Side-chain edits in a minibinder against a Thiohalorhabdus denitrificans protein

The starting design was a helical minibinder of 79 residues, modelled with its first and third helices against a nucleotidyltransferase domain-containing protein from Thiohalorhabdus denitrificans. All structures and outcomes here were computed, and none has been tested by experiment.

Target sequence: MVRTIASSPGQPIPERVQEVALLAAAAVREELGPGARVVWFGSWPRGQARPRSDLDLGVERDPAISPGELAKARERLEDLPTLYSVDLVDLGEAGPTLREEVEREGMAL

Starting binder sequence: SYRGLSPALTEQEVEQLYSVIRQFKREGGVSEQQLAFLEDAYRRVLAAPFEDPAKRALAREVLDELGLLIERARAAMAQ

In silico complex, binder last:
């Protein structure tokens, strides 16, 4: 079950990091359309992040995301006004281990 | 948001900070004037008497990010 950032039980993710995640999701949707599902996963939602840990975002869409679209979404992420690195993974091409992690621990953005 | 630290940083200064961050990421450095601007912003946020616990936490996060940027910008200029 994927939870949302607004419904997450009181995990102390810094407000700045939450803002970066939301800006990143908006940038992804600007390229891929409002139907793109964006999920924040990895060390931050897991509660295991170091202060400067990267943000890991997964995205999926029906119809599938083309390689060109994915590349443009990544370019937008590189232009965000933050020193945090945001990695973007196409969940439509992800293996079962990653998909299970996202379902278990991910936060919908 | 950096904007949440008013009046330590104005909206115009926040936009300028964002521009400097983007330039550093694209080019690996900043001008001497931009570095001076970053250092002044750092000092003002550090000195600001925020009473709201949420603003104090935000100020710490902003100082951490600005401090890292200043450190990297100085290193780039020394080369």
């Amino acid at each position: 079950m994927v939870r949302t950032i607004a419904s997450s039980p009181g995990q102390p993710i810094p407000e700045r990091v939450q803002e970066v995640a939301l800006l990143a999701a908006a940038a992804v949707r600007e390229e891929l359309g409002p139907g793109a599902r964006v999920v924040w996963f990895g060390s931050w939602p897991r509660g295991q992040a170091r202060p400067r840990s990267d943000l890991d975002l997964g995205v999926e869409r029906d119809p599938a995301i083309s390689p060109g679209e994915l590349a443009k979404a990544r370019e937008r992420l590189e232009d965000l006004p933050t020193l945090y690195s945001v990695d973007l993974v196409d969940l439509g091409e992800a293996g079962p281990t990653l998909r299970e992690e996202v379902e278990r621990e991910g936060m919908a953005l | 948001s950096y904007r949440g630290l008013s009046p330590a940083l104005t909206e115009q200064e926040v936009e300028q900070l964002y521009s400097v961050i983007r330039q550093f990421k694209r080019e690996g450095g900043v001008s001497e004037q931009q570095l001076a601007f970053l250092e002044d912003a750092y000092r003002r946020v550090l000195a600001a008497p925020f009473e709201d616990p949420a603003k104090r936490a935000l100020a710490r996060e902003v100082l951490d990010e600005l401090g890292l940027l200043i450190e990297r910008a100085r290193a780039a200029m020394a080369q």

On binder helix 1, Tyr18, Ile21 and Arg22 rested against target Pro81, Arg22 and Lys25 hydrogen-bonded to the nearby target backbone, and Arg26 formed a salt bridge with target Asp79. On helix 3, Glu65, Leu68 and Leu69 surrounded target Leu83, while Glu61 and Glu65 met target Arg16. At the binder's N-terminus, Ser1 and Tyr2 reached target Glu19 and Arg16, respectively. Each variant was compared with its parent, the best design up to that point.

Variant 1. Glu65Phe was computed to be unfavorable. In the parent, this helix 3 glutamate formed a salt bridge with target Arg16 and hydrogen bonds with Thr82 and the Leu83 backbone. A phenyl ring can supply none of these, which probably explains why the variant had no reliable pose.

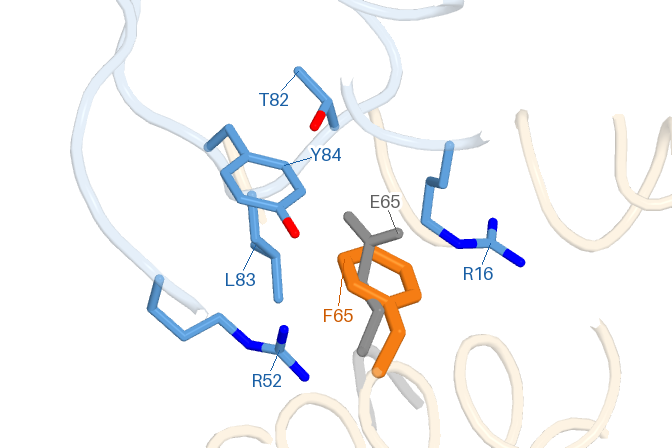
Glu65Phe near target Arg16, Thr82 and Leu83, with the old side chain gray, the new one orange and target residues blue. In every panel, a dashed line is a polar contact in that particular model; the text goes by what most predictions agree on, which may be fewer bonds.

Variant 2. Tyr2Phe/Asp52Arg left predicted affinity about the same, and the parent was retained. Phe2 lay against target Arg16 as the tyrosine had, suggesting that the hydroxyl was dispensable. Binder position 52, in a loop, made no lasting target contact with either charge.

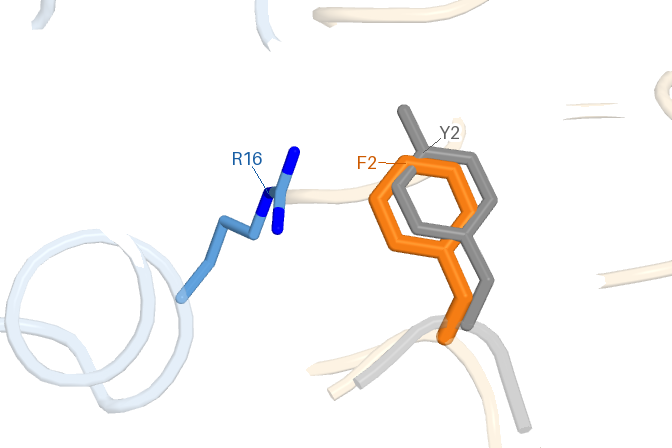
Tyr2Phe beside target Arg16.

Variant 3. With Ile21Tyr, the modelled interface deteriorated. The helix 1 isoleucine had fitted against target Pro81 and Thr82, whereas the variant could not be placed with confidence. A long, rigid phenol may be too bulky for that space.

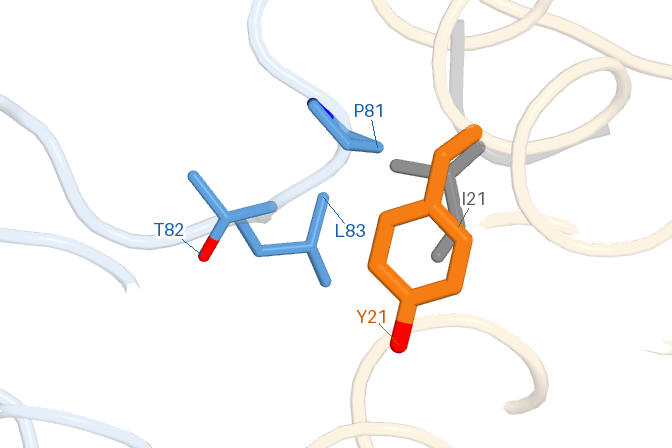
Ile21Tyr with target Pro81, Thr82 and Leu83.

Variant 4. Arg26Lys/Glu65Phe was inferior by the score, and its pose was uncertain. Lysine preserved the positive charge that had paired with target Asp79, but the polar contacts of Glu65 were again removed. Since Glu65Phe had been unfavorable alone, little could be concluded about Lys26.

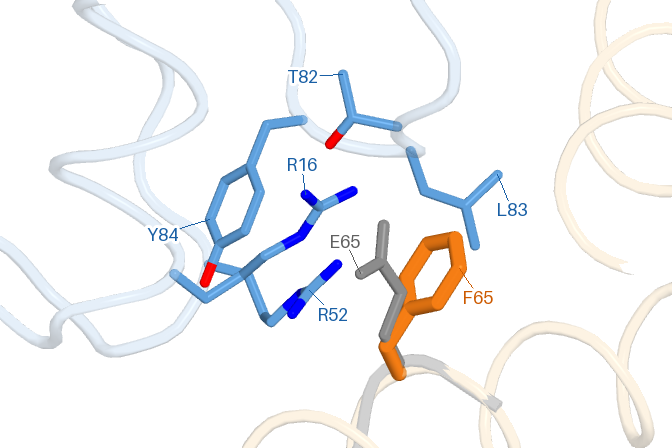
Glu65Phe near target Arg16, Thr82 and Leu83, with the variant superposed on the earlier design's pose.

Variant 5. Gly29Ser/Ala54Arg gave higher predicted affinity and became the parent. Ala54, on helix 3, had made no sustained target contact, but the longer, positive arginine reached target Glu15 and formed a salt bridge. Loop position 29 stayed off the interface. The new ion pair is a plausible explanation, although neither edit was tried alone.

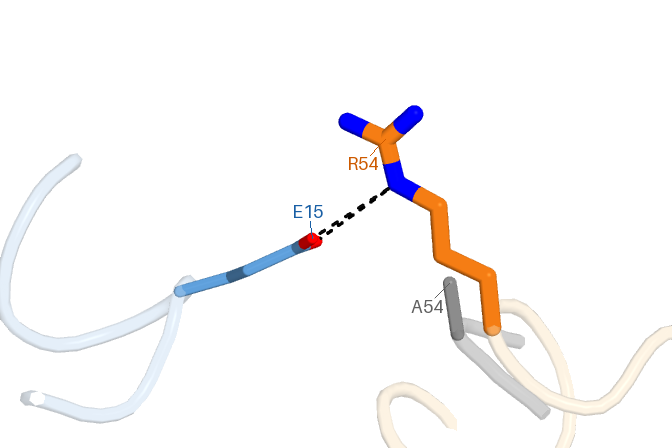
Ala54Arg beside target Glu15.

Variant 6. Tyr2Phe/Ala36Arg gave lower predicted affinity, with no dependable pose. Binder Tyr2 had touched target Arg16, while Ala36, on helix 2, had no regular target partner. The tolerance of Phe2 in variant 2 casts some suspicion on Arg36, but the contacts did not explain the loss.

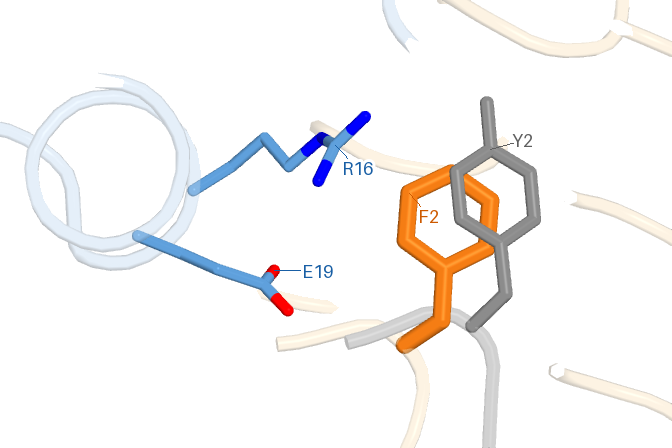
Tyr2Phe with target Arg16 and Glu19.

Variant 7. The modelled interface deteriorated with Tyr2Phe/Glu61Phe, and no pose was well supported. In the parent, binder Glu61 lay against target Pro14 and Arg16 and hydrogen-bonded to the Arg16 backbone. Replacing that carboxylate with a nonpolar ring seems a likelier cause than trimming the hydroxyl from Tyr2.

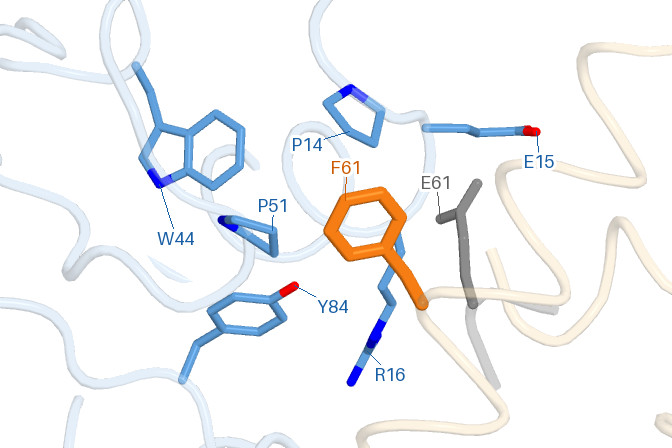
Glu61Phe near target Pro14, Glu15 and Arg16.

Variant 8. Tyr2Asn/Glu65Leu was computed to be strongly unfavorable. Both original residues had met target Arg16, one with an aromatic ring and the other with a negative charge. Removing both, together with the hydrogen bonds of Glu65, may account for the lack of a credible pose.

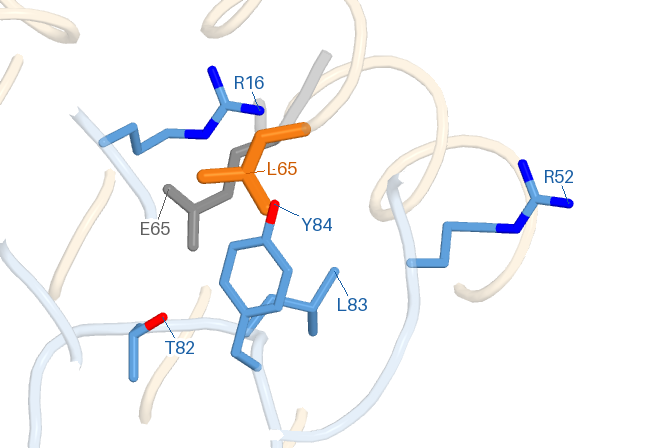
Glu65Leu near target Arg16, Thr82 and Leu83.

Variant 9. Tyr18Val lowered predicted affinity sharply and left the binder's placement uncertain. The helix 1 tyrosine had rested on target Pro81. Aromatic faces pair well with proline rings, and the short, branched valine probably could not provide the same cover.

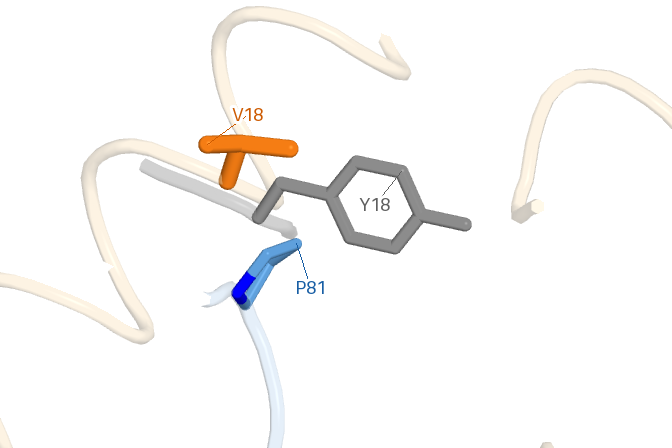
Tyr18Val beside target Pro81.

Variant 10. Tyr2Phe/Ala57Arg was superior by the score and was carried forward. Phe2 kept the contact with target Arg16, and position 57, on helix 3, had no persistent target contact before or after. Elsewhere, binder Glu65 gained packing against target Tyr84, while Lys25 lost its packing against Thr82. Any benefit from the edits appeared indirect and could not be assigned to either.

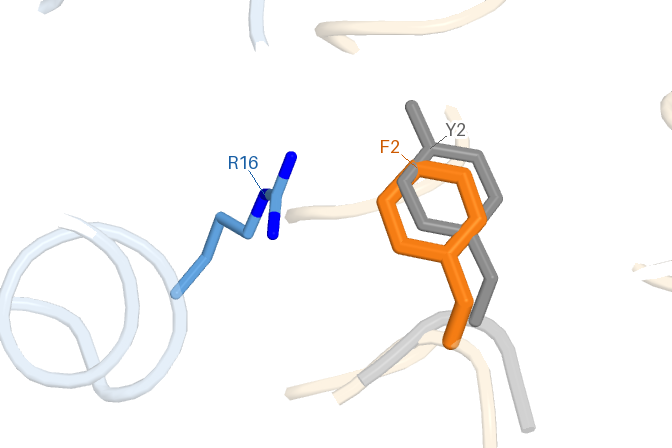
Tyr2Phe next to target Arg16.

Variant 11. Leu58Ile/Glu65Tyr was far inferior by the score and yielded no trustworthy pose. Leu58, on helix 3, had only grazed target Glu15, whereas Glu65 linked target Arg16 to the stretch from Thr82 to Tyr84. Tyrosine can hydrogen-bond but is bulky and uncharged, making position 65 the more likely source of the loss.

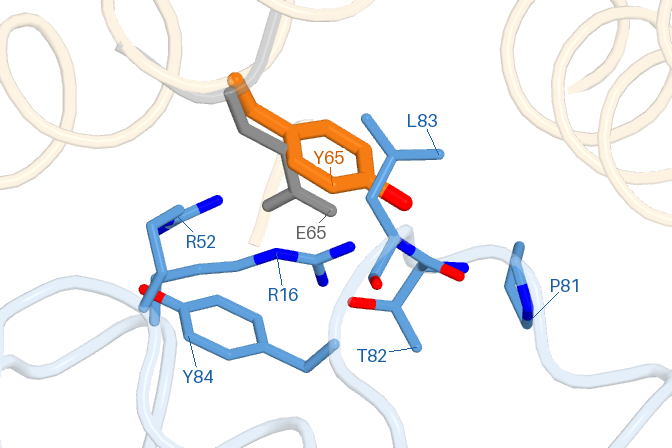
Glu65Tyr near target Arg16, Thr82, Leu83 and Tyr84, with the variant superposed on the earlier design's pose.

Variant 12. With Tyr18Trp/Leu68Asn, the modelled interface deteriorated severely and the pose became uncertain. The first edit enlarged the ring over target Pro81, and the second put a polar amide where leucine had met target Leu83. Crowding, loss of hydrophobic contact or both could have been responsible.

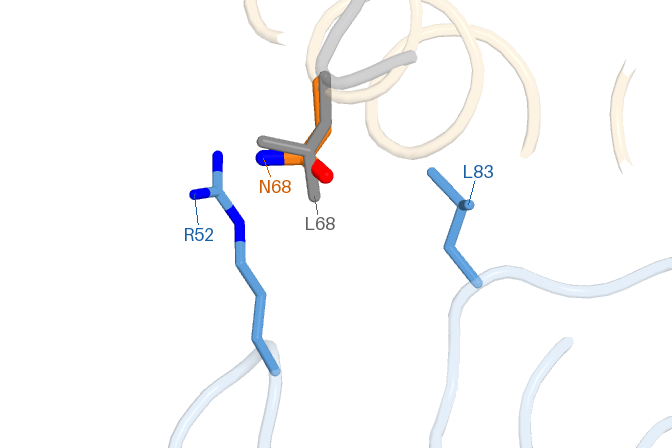
Leu68Asn with target Arg52 and Leu83.

Variant 13. Predicted affinity was much lower for Ile21Leu/Leu68Arg. Binder Leu21 retained the contacts with target Pro81 and Thr82 and added Leu83. Arg68, however, gave up the contact with Leu83 and lay against target Arg52. Repulsion between those positive charges and the lost hydrophobic contact offer a reasonable explanation, though the edits were not separated.

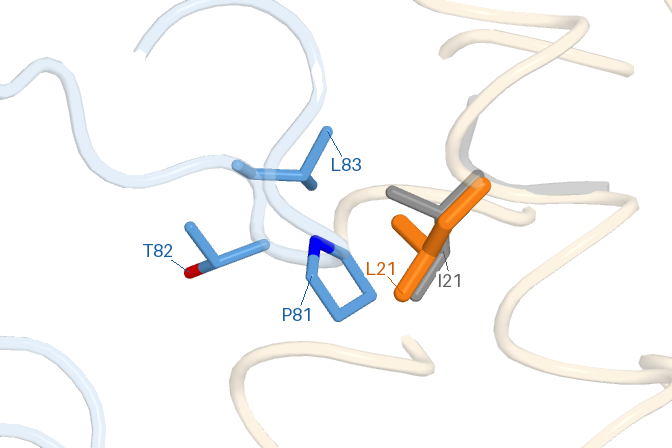
Ile21Leu with target Pro81, Thr82 and Leu83.

Variant 14. Glu61Lys/Leu69Phe was computed to be highly unfavorable, and the binder adopted a different pose. Glu61 had packed against target Pro14 and Arg16 and hydrogen-bonded to the Glu15 and Arg16 backbone, while Leu69 had touched Leu83. Neither replacement held a target contact. Charge reversal near Arg16 or extra bulk near Leu83 may have displaced helix 3.

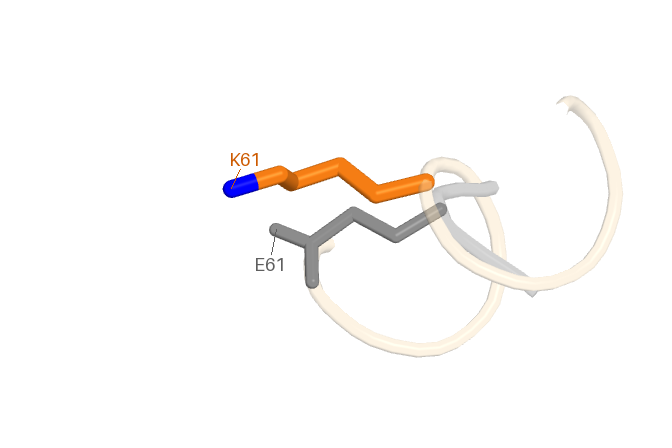
Glu61Lys with the old binder superposed on the new pose, where no target residue is near enough to be drawn.

Variant 15. Ile21Val/Glu61Ser was markedly inferior by the score, without a reliable pose. Both edits shortened interface side chains. Valine offered less surface to target Pro81 and Thr82, and the uncharged serine probably could not reach the backbone that Glu61 had bonded.

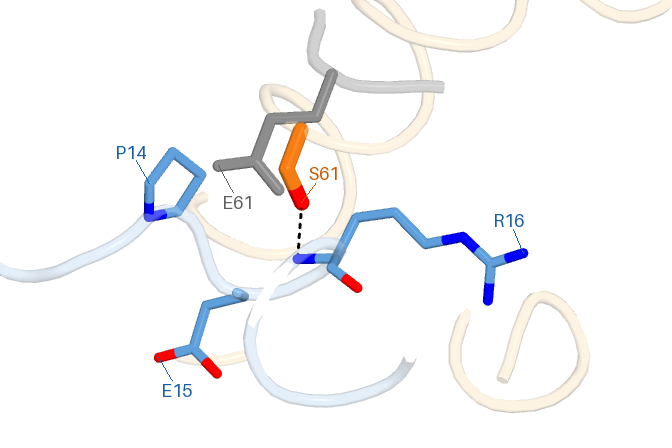
Glu61Ser with target Pro14, Glu15 and Arg16.

Variant 16. Val62Phe improved the modelled interface and became the parent. Neither side chain at this helix 3 position contacted the target consistently, but binder Leu68 gained packing against target Arg52. The larger ring may have altered packing within the binder and adjusted the helix, although the contacts did not establish this.

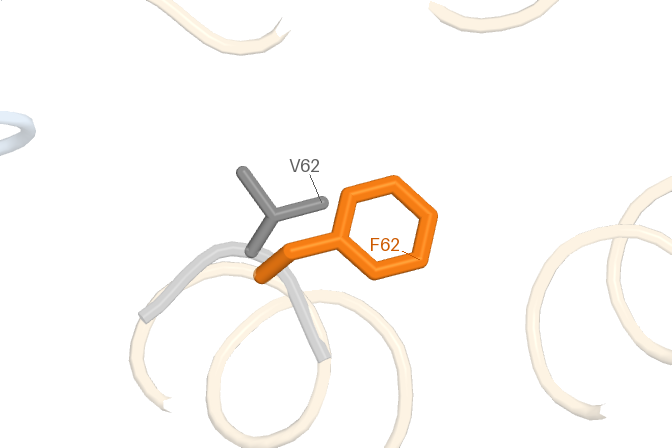
Val62Phe, with no target residue near enough to be drawn.

Variant 17. Lys25Glu/Glu65Tyr gave far lower predicted affinity and no convincing pose. Binder Lys25 had hydrogen-bonded to the backbone of target Glu78, Leu80 and Thr82. A lysine ammonium group suits a cluster of carbonyl oxygens, which would tend to repel glutamate. The salt bridge from Glu65 to target Arg16 was also removed, so the cost could not be apportioned.

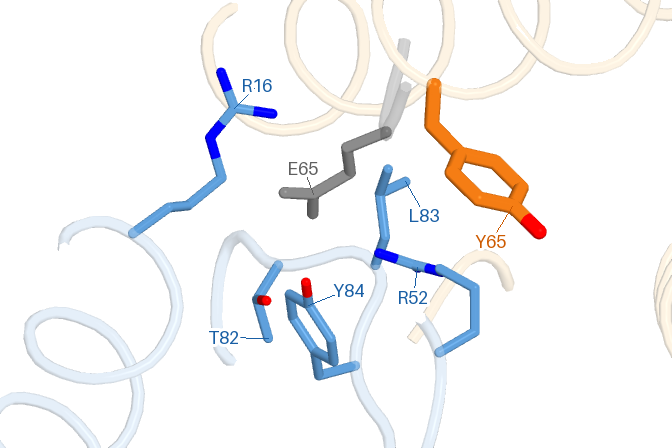
Glu65Tyr near target Arg16, Thr82, Leu83 and Tyr84.

Variant 18. The modelled interface deteriorated greatly with Arg26Ser/Glu61Asp. Ser26 lost the salt bridge to target Asp79. Asp61 still touched target Arg16 but lacked the Pro14 contact and both backbone hydrogen bonds. This suggests that reach matters at position 61 as well as charge, though either edit could have driven the decline.

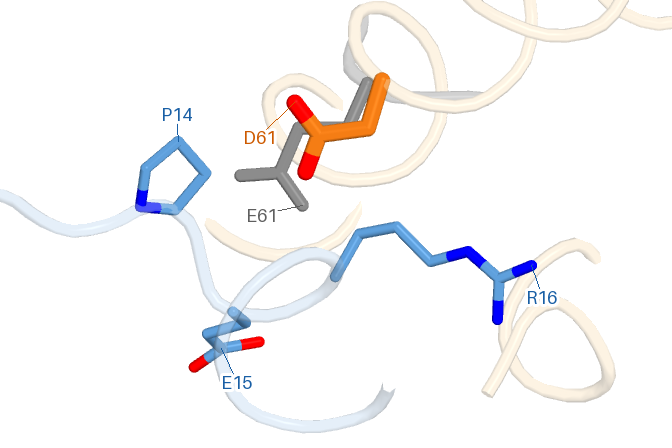
Glu61Asp with target Pro14, Glu15 and Arg16.

Variant 19. Glu61Lys was computed to be very unfavorable, and its pose was unresolved. Lysine cannot accept the backbone hydrogen bonds available to glutamate, and it would bring positive charge close to target Arg16. This edit was sufficient alone for a large loss, so variant 14 could not be taken as evidence against Phe69.

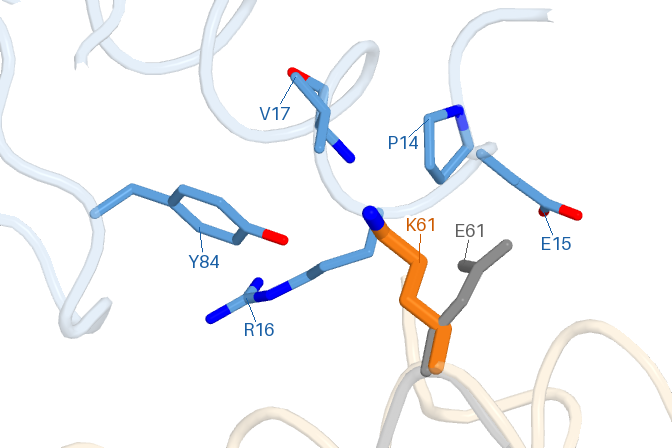
Glu61Lys near target Pro14, Glu15 and Arg16, with the variant superposed on the earlier design's pose.

The best design overall was variant 16, carrying Tyr2Phe/Gly29Ser/Ala54Arg/Ala57Arg/Val62Phe. It was far superior to the starting design by the score, and its interface was predicted with confidence.

Final binder sequence: SFRGLSPALTEQEVEQLYSVIRQFKREGSVSEQQLAFLEDAYRRVLAAPFEDPRKRRLAREFLDELGLLIERARAAMAQ

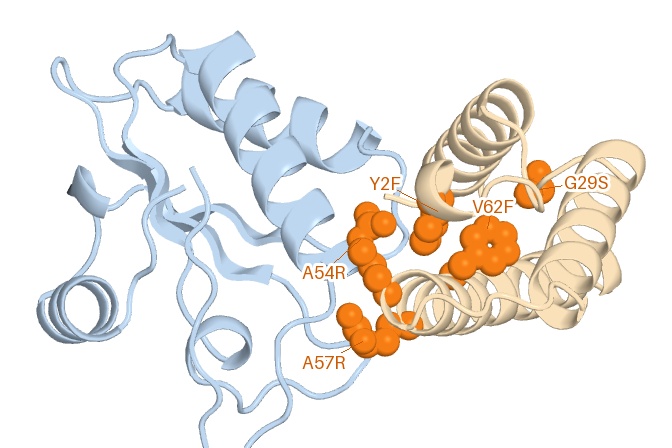
The final complex, with the target pale blue, the binder pale orange and side chains that differ from the start as orange spheres.

The predictions favored a binder that grips the target loop around Pro81 and Leu83 while also engaging Glu15 and Arg16. On helix 1, this meant an aromatic Tyr18 and a compact aliphatic Ile21 against Pro81, Arg22 and Lys25 donating hydrogen bonds to the target backbone, and a positive Arg26 opposite Asp79. On helix 3, it meant full-length glutamates at 61 and 65 near Arg16, and leucines at 68 and 69 against Leu83. Single edits supported the choices at 18, 21, 61 and 65, while the others rested on paired edits or contacts alone.

The computed gains came from the margins, with an arginine at binder position 54 reaching target Glu15 and, among other changes away from the interface, a phenylalanine at 62. Either Tyr or Phe served at position 2. The predictions argued against valine at 18, tyrosine at 21, charge reversal at 61 and uncharged replacements at 65. More tentatively, they disfavored an acid at 25, short side chains at 26 or 61, and a polar or positive residue at 68, beside target Leu83 and Arg52.